The binder covers a stretch of β-strands, along with the loops and bits of helix around them, on a FlgO domain-containing protein from Chitinimonas. This surface mixes nonpolar, polar and charged side chains. Against it lies a minibinder of 63 residues, folded into three helices.

Target sequence: MRHLLLVSAVLLCLCGCAQLRQAQQPPQPLAPELQTPLLRAPVDWGQLAKEAAARIVTRAAQVKDLTSRPIYVSEPSLPTPFARALRQYLQSRLTEQGLTVAQKRADGTLILDAEVQSIKMDAGLQVVVTTAIGNGSRFLFRSTDAYLVNQADVRLYDESLLPPPPAPPAPPTQTKRMNVTGVQ

Starting binder sequence: SEFERLVREFLRTEDPEEDLPLYRRMRRELRRAERAGDAEIARYYRNMLRIMRHLFPEEDLDD

Here is the predicted structure of the unmutated complex.
Amino acid sequence: MRHLLLVSAVLLCLCGCAQLRQAQQPPQPLAPELQTPLLRAPVDWGQLAKEAAARIVTRAAQVKDLTSRPIYVSEPSLPTPFARALRQYLQSRLTEQGLTVAQKRADGTLILDAEVQSIKMDAGLQVVVTTAIGNGSRFLFRSTDAYLVNQADVRLYDESLLPPPPAPPAPPTQTKRMNVTGVQ
Amino acid sequence: SEFERLVREFLRTEDPEEDLPLYRRMRRELRRAERAGDAEIARYYRNMLRIMRHLFPEEDLDD
């Protein structure tokens, strides 16, 4: 009549099942670089920008400066069709999230750099998207992501197809001359 | 390639203390690619460095 001992043994067997909770560690997913997301069509650019803006808003909740100041979204250094569209989508998504988007750089604005580069990698053509906020003296956060792109869409992403940038202005040909006898 | 390795490092970290040494490493690799005449690799480094330089104050970029 000692069913209490049998019940205790069953409870110990259930505790043995608790050891399987250590084996419930999920199988390790494939490495993130093996699961690089694919931009299938330009409609995916809006979703990319939505996710990027959401990360900015999340970080703004942790850094008071981001919610109190207007944000200027920089023009991309490499203005592919994708990079130009991304800027416009980011401006819209930030506005939807309640942030103020400035039309010009000014004193007191934060600068959001949204930069894009295409790279030929082993897995194919990828775009690297960097978003960073700063004011030239301190950067507040950075996020960088990579996306596979369809090779058929290379004209939208490949900056080597852009016209060459204009040559920088030549430095003044006037050298600072000390041998003008030191007399101006 | 070394460029791909350095880009993957940049994707993996968001730490400013690691970004500056990575920028300096990429700048050295750009010079190496330019001396070797590897125009495609040099363009990749040049573009990445242009993007990354906005992450740092100007004084940190002087060497």
């Amino acid at each position: 009549m000692r069913h209490l001992l049998l019940v205790s043994a069953v409870l110990l067997c259930l505790c043995g099942c608790a050891q399987l909770r250590q084996a419930q560690q999920p199988p390790q997913p494939l490495a993130p670089e093996l699961q690089t997301p694919l931009l299938r069509a330009p409609v995916d650019w809006g979703q990319l920008a939505k996710e990027a803006a959401a990360r900015i808003v999340t970080r703004a909740a942790q850094v008071k400066d981001l919610t109190s100041r207007p944000i200027y979204v920089s023009e991309p250094s490499l203005p592919t069709p994708f990079a130009r569209a991304l800027r416009q989508y980011l401006q819209s998504r930030l506005t939807e999230q309640g942030l103020t988007v400035a039309q010009k750089r000014a004193d007191g604005t934060l600068i959001l750099d949204a930069e894009v580069q295409s790279i030929k990698m082993d897995a194919g053509l990828q775009v690297v998207v960097t978003t960073a906020i700063g004011n030239g003296s301190r950067f507040l956060f950075r996020s960088t992501d990579a996306y596979l792109v369809n090779q058929a869409d290379v004209r939208l992403y490949d900056e080597s197809l852009l016209p060459p940038p204009p040559a920088p202005p030549a430095p003044p040909t006037q050298t600072k001359r000390m041998n003008v006898t030191g007399v101006q | 390639s070394e460029f791909e390795r350095l880009v993957r490092e940049f994707l993996r970290t968001e730490d400013p203390e690691e970004d500056l040494p990575l920028y300096r490493r990429m700048r050295r690799e750009l010079r190496r690619a330019e001396r070797a005449g590897d125009a495609e690799i040099a363009r990749y480094y040049r573009n990445m460095l242009r993007i990354m330089r906005h992450l740092f104050p100007e004084e940190d970029l002087d060497d």

All the structures and binding outcomes here are computed, and none is measured. Each mutant is made from the best design so far, which we call the working design, and is judged against it.

## Mutant 1: D19S

A colleague thinks that D19S, in the binder's second helix, makes it bind more poorly. Do the predictions agree?

Result: Yes, predicted binding is weaker. The binder's Asp19 forms a salt bridge with the target's Arg142. Serine is shorter and uncharged, so losing that pairing is a likely cause, although the mutant has no reliable modelled position in which to check. Asp19 stays.

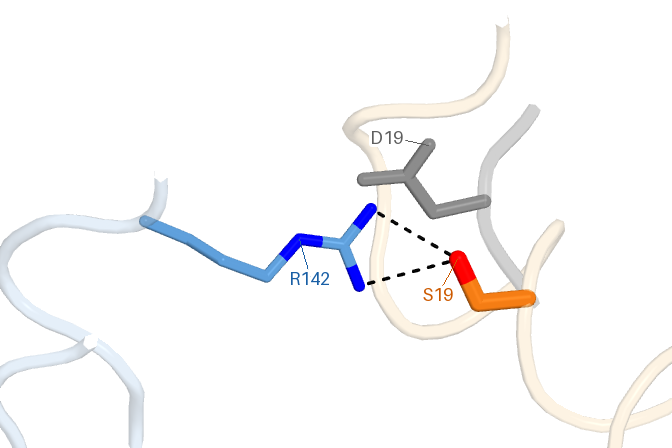
D19S beside the target's Arg142, with the old side chain in gray, the new one in orange and the target in blue. Only one of the repeated predictions is pictured each time, with dashes for its possible hydrogen bonds; the text follows the consensus of the predictions, so the two can differ.

## Mutant 2: Y44R

How does Y44R, in the third helix, stack up against the working design?

Result: Far behind it in predicted binding. Tyr44 rests against the target's Ile119, hydrogen-bonds to the backbone of Lys120, and bonds through its own backbone to Gln117. With arginine, the binder cannot be placed with confidence. A flexible, charged chain is probably a poor substitute for a ring lying on a nonpolar residue.

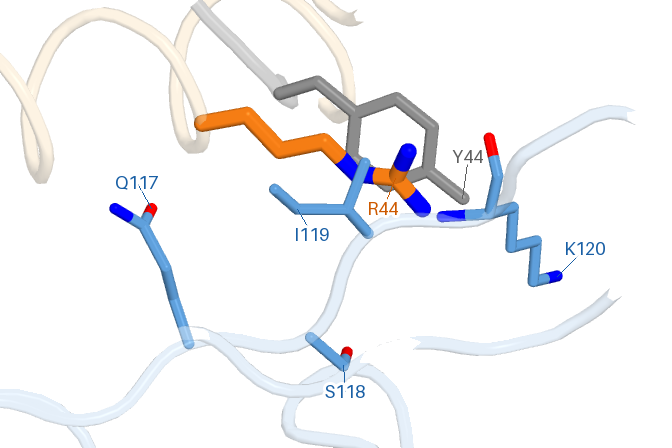
Y44R with the target's Gln117, Ser118, Ile119 and Lys120.

## Mutant 3: R50V

Is complex formation favored or disfavored by R50V, further along the third helix?

Result: Strongly disfavored, by prediction. Arg50 lies against Ser77 in a target loop, and the valine mutant finds no convincing way to sit on the target. Valine has less reach, and its branch near the backbone suits helices poorly. Either could contribute.

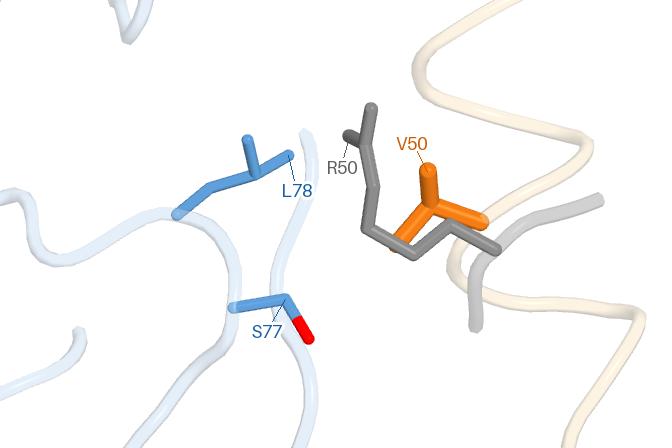
R50V near the target's Ser77 and Leu78.

## Mutant 4: I51Y

What does I51Y do to the strength of the complex?

Result: It is predicted to weaken it greatly. Ile51, in the third helix, fits against the target's strands at Glu115 and Thr130. No dependable arrangement emerges for the mutant, so we can only infer that tyrosine's large ring does not fit this space.

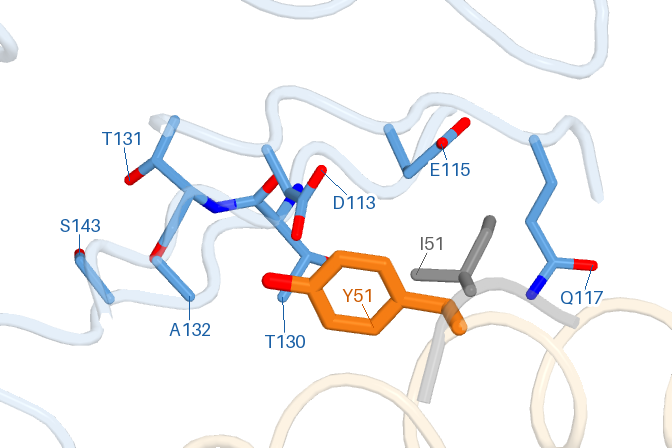
I51Y among target residues including Asp113, Glu115, Gln117 and Thr130.

## Mutant 5: H54K

Suppose your neighbor expects H54K to bind more poorly than the working design. Would you agree?

Result: No, it is predicted to bind far more strongly. His54, in the third helix, simply leans on the target's Asp113. Lysine keeps that contact, lies along Glu115 and forms a salt bridge with it, and hydrogen-bonds to Ser77. A long, positive side chain seems to suit this acidic patch better than a mostly neutral histidine. H54K joins the working design.

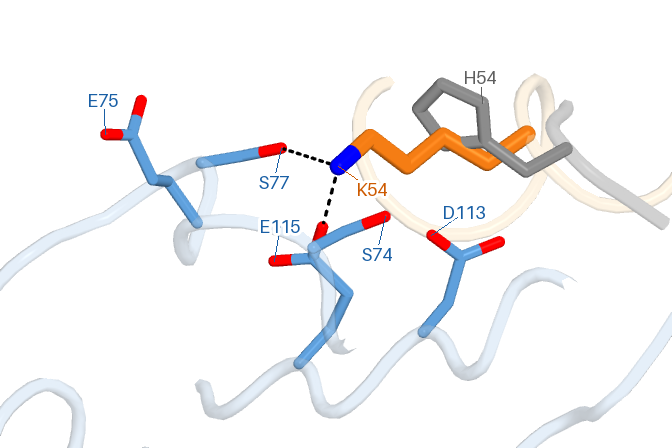
H54K with the target's Ser74, Glu75, Ser77, Asp113 and Glu115.

## Mutant 6: F56H

Where does F56H, in the loop after the third helix, stand relative to the working design?

Result: Ahead of it in predicted binding. Phe56 only grazes the target's Ser137, whereas histidine settles against Phe139. Elsewhere, the binder's Thr13 gains packing with the target's Arg142, Glu14 trades packing on Arg142 for a bond between their backbones, and the binder's Arg43 gains a salt bridge to the target's Glu159. The backbones of Tyr44 and Met48 lose their hydrogen bonds to the target's Gln117. The benefit may come from this wider adjustment as well as the new ring contact. The working design now carries H54K+F56H.

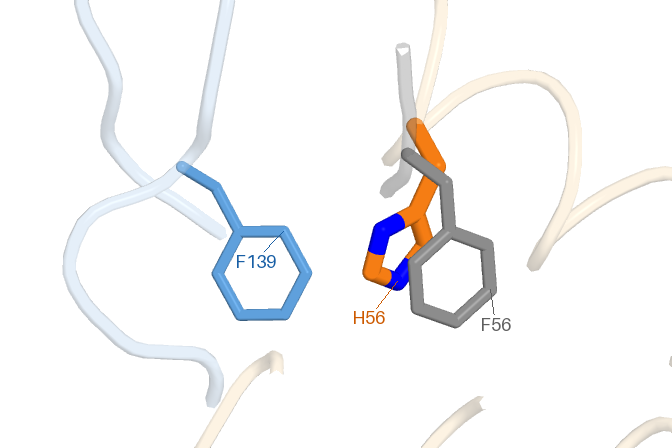
F56H next to the target's Phe139.

## Mutant 7: I51V

Does I51V favor or disfavor formation of the complex?

Result: It heavily disfavors the modelled complex. In the working design, Ile51 touches the target's Glu115 and Gln117, while valine, a carbon smaller, keeps only Glu115. The binder's Leu55 picks up the target's Thr130, but Phe10 and Glu14 lose their backbone bonds to the target's Arg142, and Glu14 its salt bridge to the target's Arg59. Taken with tyrosine, this suggests a site sensitive to exact size and shape.

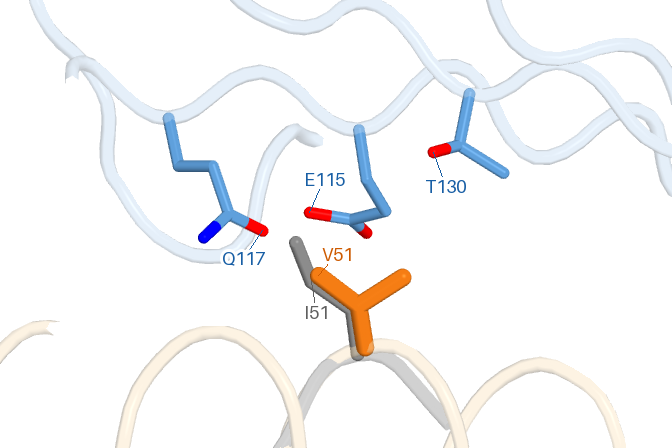
I51V with the target's Glu115, Gln117 and Thr130.

## Mutant 8: D19R

What happens to the strength of the complex with D19R?

Result: Its predicted strength falls sharply. The salt bridge to the target's Arg142 disappears, and Arg19 finds no lasting partner. The binder shifts, bringing its Glu4 against the target's Ile119, while its Phe10 loses hold of the target's Arg142 and Thr144. Serine and arginine both remove the negative charge, which is probably what matters here.

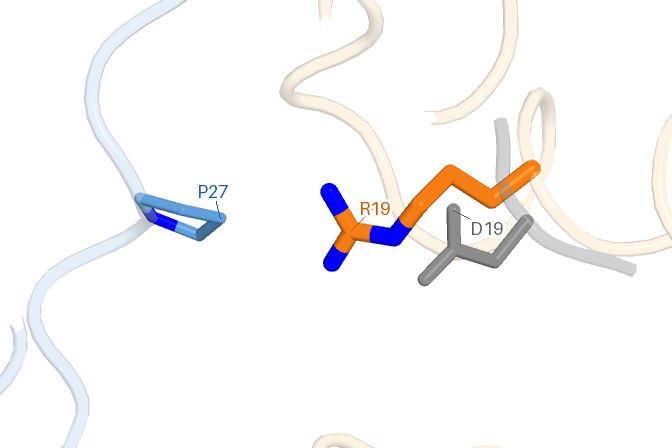
D19R with the target's Pro27, the old binder superimposed on the new placement.

## Mutant 9: F3L

Is it true, as a colleague suggests, that F3L binds more poorly than the working design?

Result: No, predicted binding is comparable. Phe3, early in the first helix, sits against the target's Ile119, and so does leucine. The binder's Val7 moves from Ile119 to the target's Met121, and the target's Gln117 regains its bond to the Tyr44 backbone but loses touch with Ile51. An aromatic ring appears unnecessary here. With no clear gain, Phe3 stays.

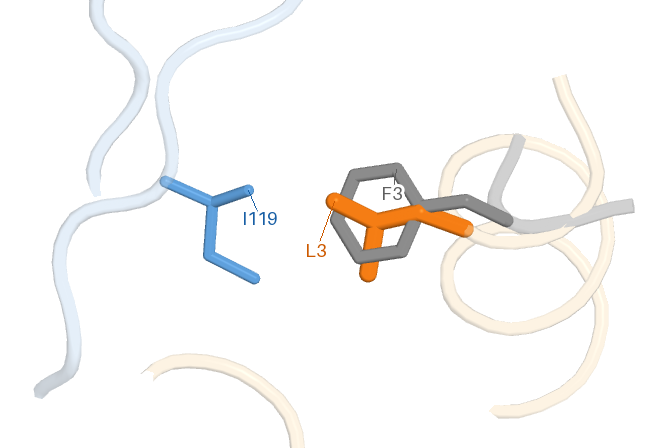
F3L beside the target's Ile119.

## Mutant 10: M48L

How does M48L, in the third helix, compare with the working design?

Result: Roughly level in computed binding. Met48 hardly reaches the target's Gln117. Leucine rests against it, and the backbones of Leu48 and Tyr44 hydrogen-bond to it, but Ile51 loses its contact there. The gains and the loss may offset each other, and Met48 is kept.

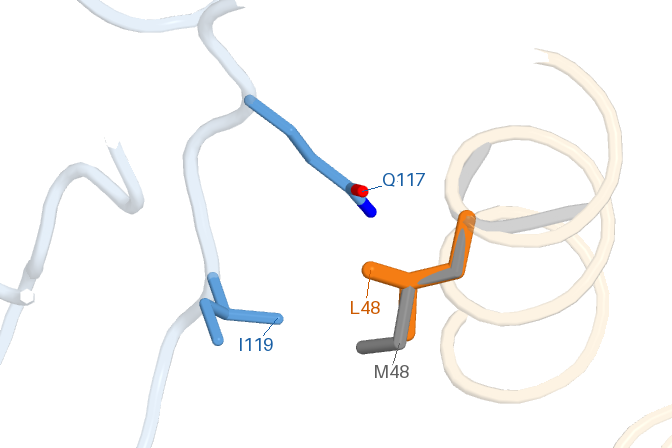
M48L with the target's Gln117 and Ile119.

## Mutant 11: F10W

Is the complex more or less likely to form with F10W, in the first helix?

Result: Less likely, according to the prediction. Phe10 lies against the target's Arg142 and Thr144, and its backbone hydrogen-bonds to Arg142. Tryptophan still touches Arg142, but exchanges Thr144 for Thr130 and loses the hydrogen bond. The binder's nearby Thr13 and Glu14 also lose contacts with Arg142. The larger ring plausibly unsettles this stretch of the binder.

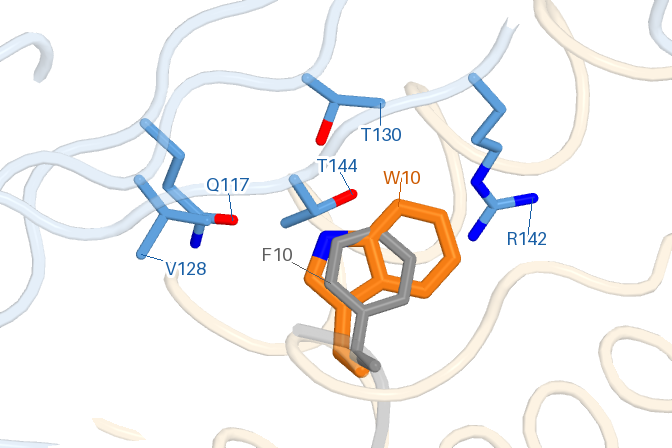
F10W among the target's Gln117, Val128, Thr130, Arg142 and Thr144.

## Mutant 12: I51R

What effect does I51R have on the strength of the complex?

Result: It greatly weakens predicted binding. Since Ile51 touches the target's Glu115 as well as Gln117, you might expect arginine to make a salt bridge. Yet the mutant yields no trustworthy bound arrangement. As with tyrosine and valine, the likely problem is fit, which a complementary charge does not seem to rescue.

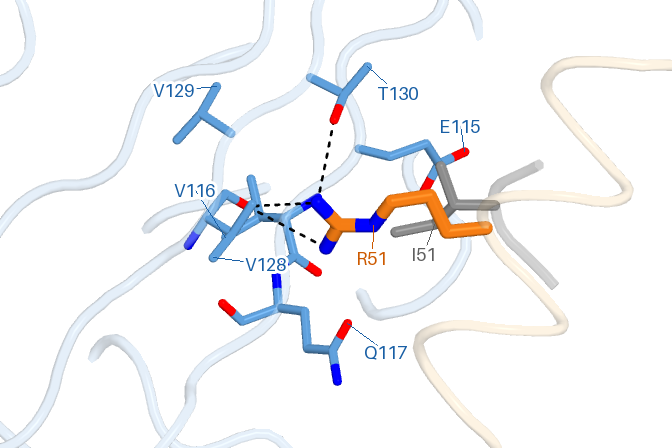
I51R with target residues including Glu115, Gln117, Val128 and Thr130.

## Mutant 13: M48Q

A colleague expects M48Q to bind more poorly than the working design. What is your opinion?

Result: The prediction sides with the colleague, by a wide margin. Glutamine, like methionine, only brushes the target's Gln117, so the local contacts do not explain this. The binder shifts, its Thr13 and Glu14 lose contacts with the target's Arg142, and its Arg43 leaves the target's Ser160. Because leucine is tolerated, a nonpolar residue here may support the binder's own packing.

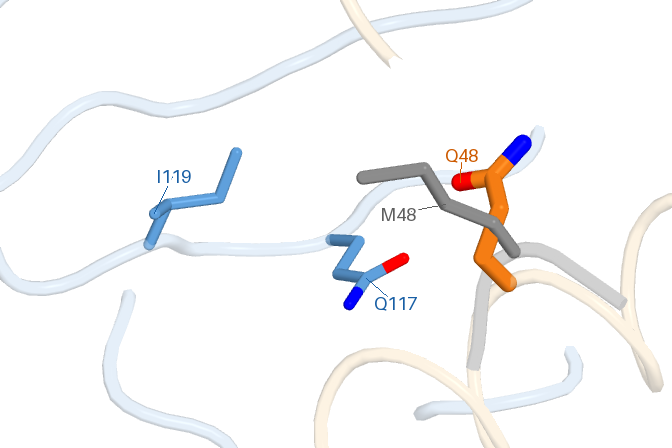
M48Q near the target's Gln117 and Ile119.

## Mutant 14: F3V

How does F3V measure up to the working design?

Result: It trails far behind in predicted binding. Valine scarcely reaches the target's Ile119, which phenylalanine and leucine both cover. The binder shifts, giving up contacts from Thr13 and Glu14 to the target's Arg142 and the hydrogen bond from Asn47 to the target's Glu159. Position 3 apparently needs length as well as nonpolar character.

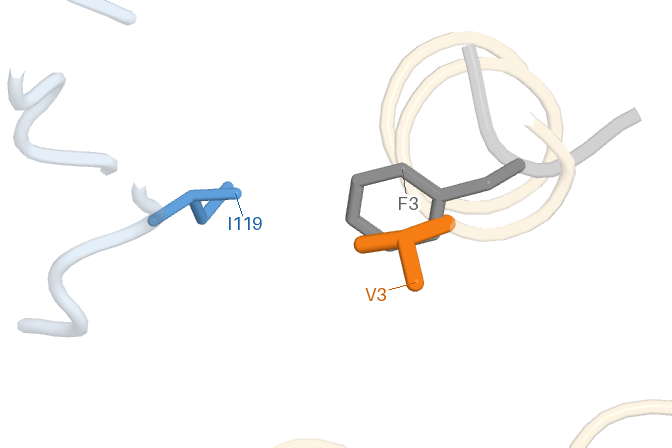
F3V beside the target's Ile119.

## Mutant 15: F10L

Does F10L help or hinder complex formation?

Result: It is predicted to hinder it severely. Leucine keeps the backbone bond to the target's Arg142 and the contact with Thr144, but no longer packs against Arg142, and neither does the binder's Thr13. Its Val7 and Arg43 also lose the target's Ile119 and Ser160, respectively. Alongside tryptophan, this points to a need for a flat ring of phenylalanine's size.

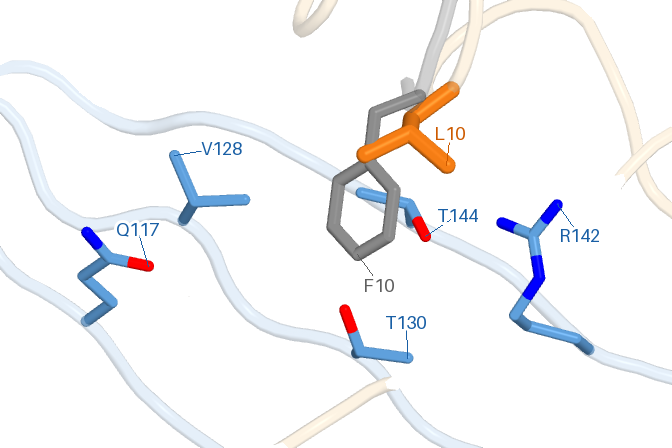
F10L among the target's Gln117, Val128, Thr130, Arg142 and Thr144.

## Mutant 16: R50P

What does R50P do to the binder's hold on the target?

Result: The predicted hold is much weaker. Arg50 rests on the target's Ser77, while the mutant's placement is too uncertain to read contacts from. Proline lacks the backbone hydrogen that a helix uses for bonding. Like valine, it may both disturb the third helix and fall short of the target loop.

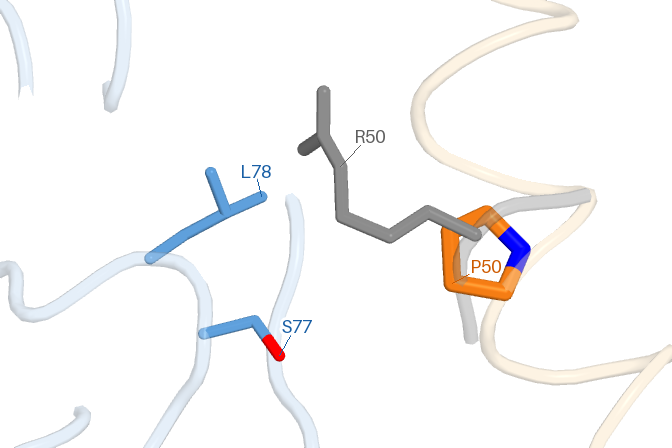
R50P near the target's Ser77 and Leu78.

## Mutant 17: L22M

Someone proposes that L22M, in the second helix, binds more poorly than the working design. Is that so?

Result: Yes, modelled binding is weaker. Leu22 just skims the target's Arg142, and methionine makes no consistent target contact. The Tyr44 backbone regains its bond to the target's Gln117, but Ile51 loses touch with that residue, and the binder's Glu58 loses its hydrogen bond to the target's Ser137. The cause is unclear and may lie in how the binder's helices pack together.

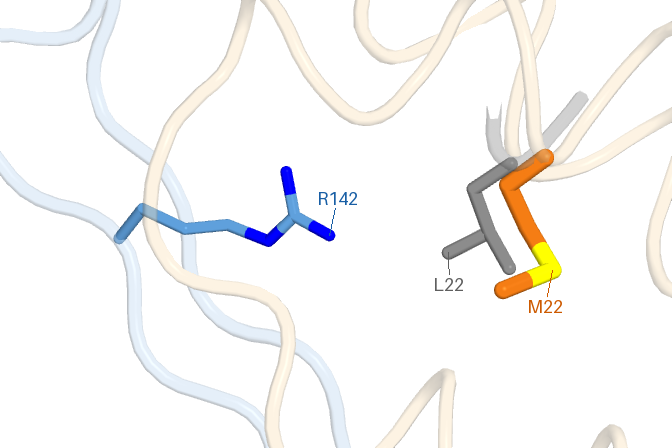
L22M next to the target's Arg142.

## What the target asks of a binder

The best design overall is H54K+F56H. It is predicted to bind far better than the starting design, and its interface is modelled with confidence.

Final binder sequence: SEFERLVREFLRTEDPEEDLPLYRRMRRELRRAERAGDAEIARYYRNMLRIMRKLHPEEDLDD

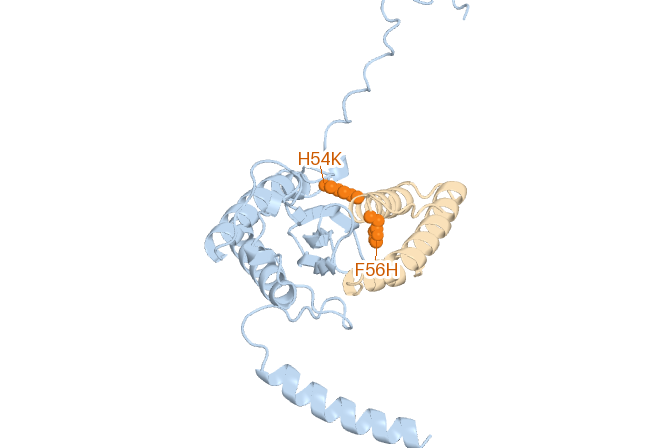
The whole final complex, with the target in pale blue, the binder in pale orange and the side chains changed by H54K+F56H as orange spheres.

The predictions favor matching charges at binder positions 54 and 19. In the final model, Lys54 forms salt bridges with the target's Asp113 and Glu115 and hydrogen-bonds to Ser74 and the backbone of Glu75, while Asp19 pairs with the target's Arg142. Histidine is preferred to phenylalanine at 56, beside the target's Phe139.

They also favor closely fitted packing: phenylalanine at 10 against the target's Arg142 and Thr144, isoleucine at 51 against Glu115 and Gln117, and tyrosine at 44 with phenylalanine or leucine at 3 around Ile119. Among the residues tried, arginine is favored at 50, methionine or leucine at 48, and leucine at 22.

They count against removing or reversing the charge at 19, resizing 10 or 51, shortening 3 to valine, placing arginine at 44 or glutamine at 48, and putting poor helix formers at 50.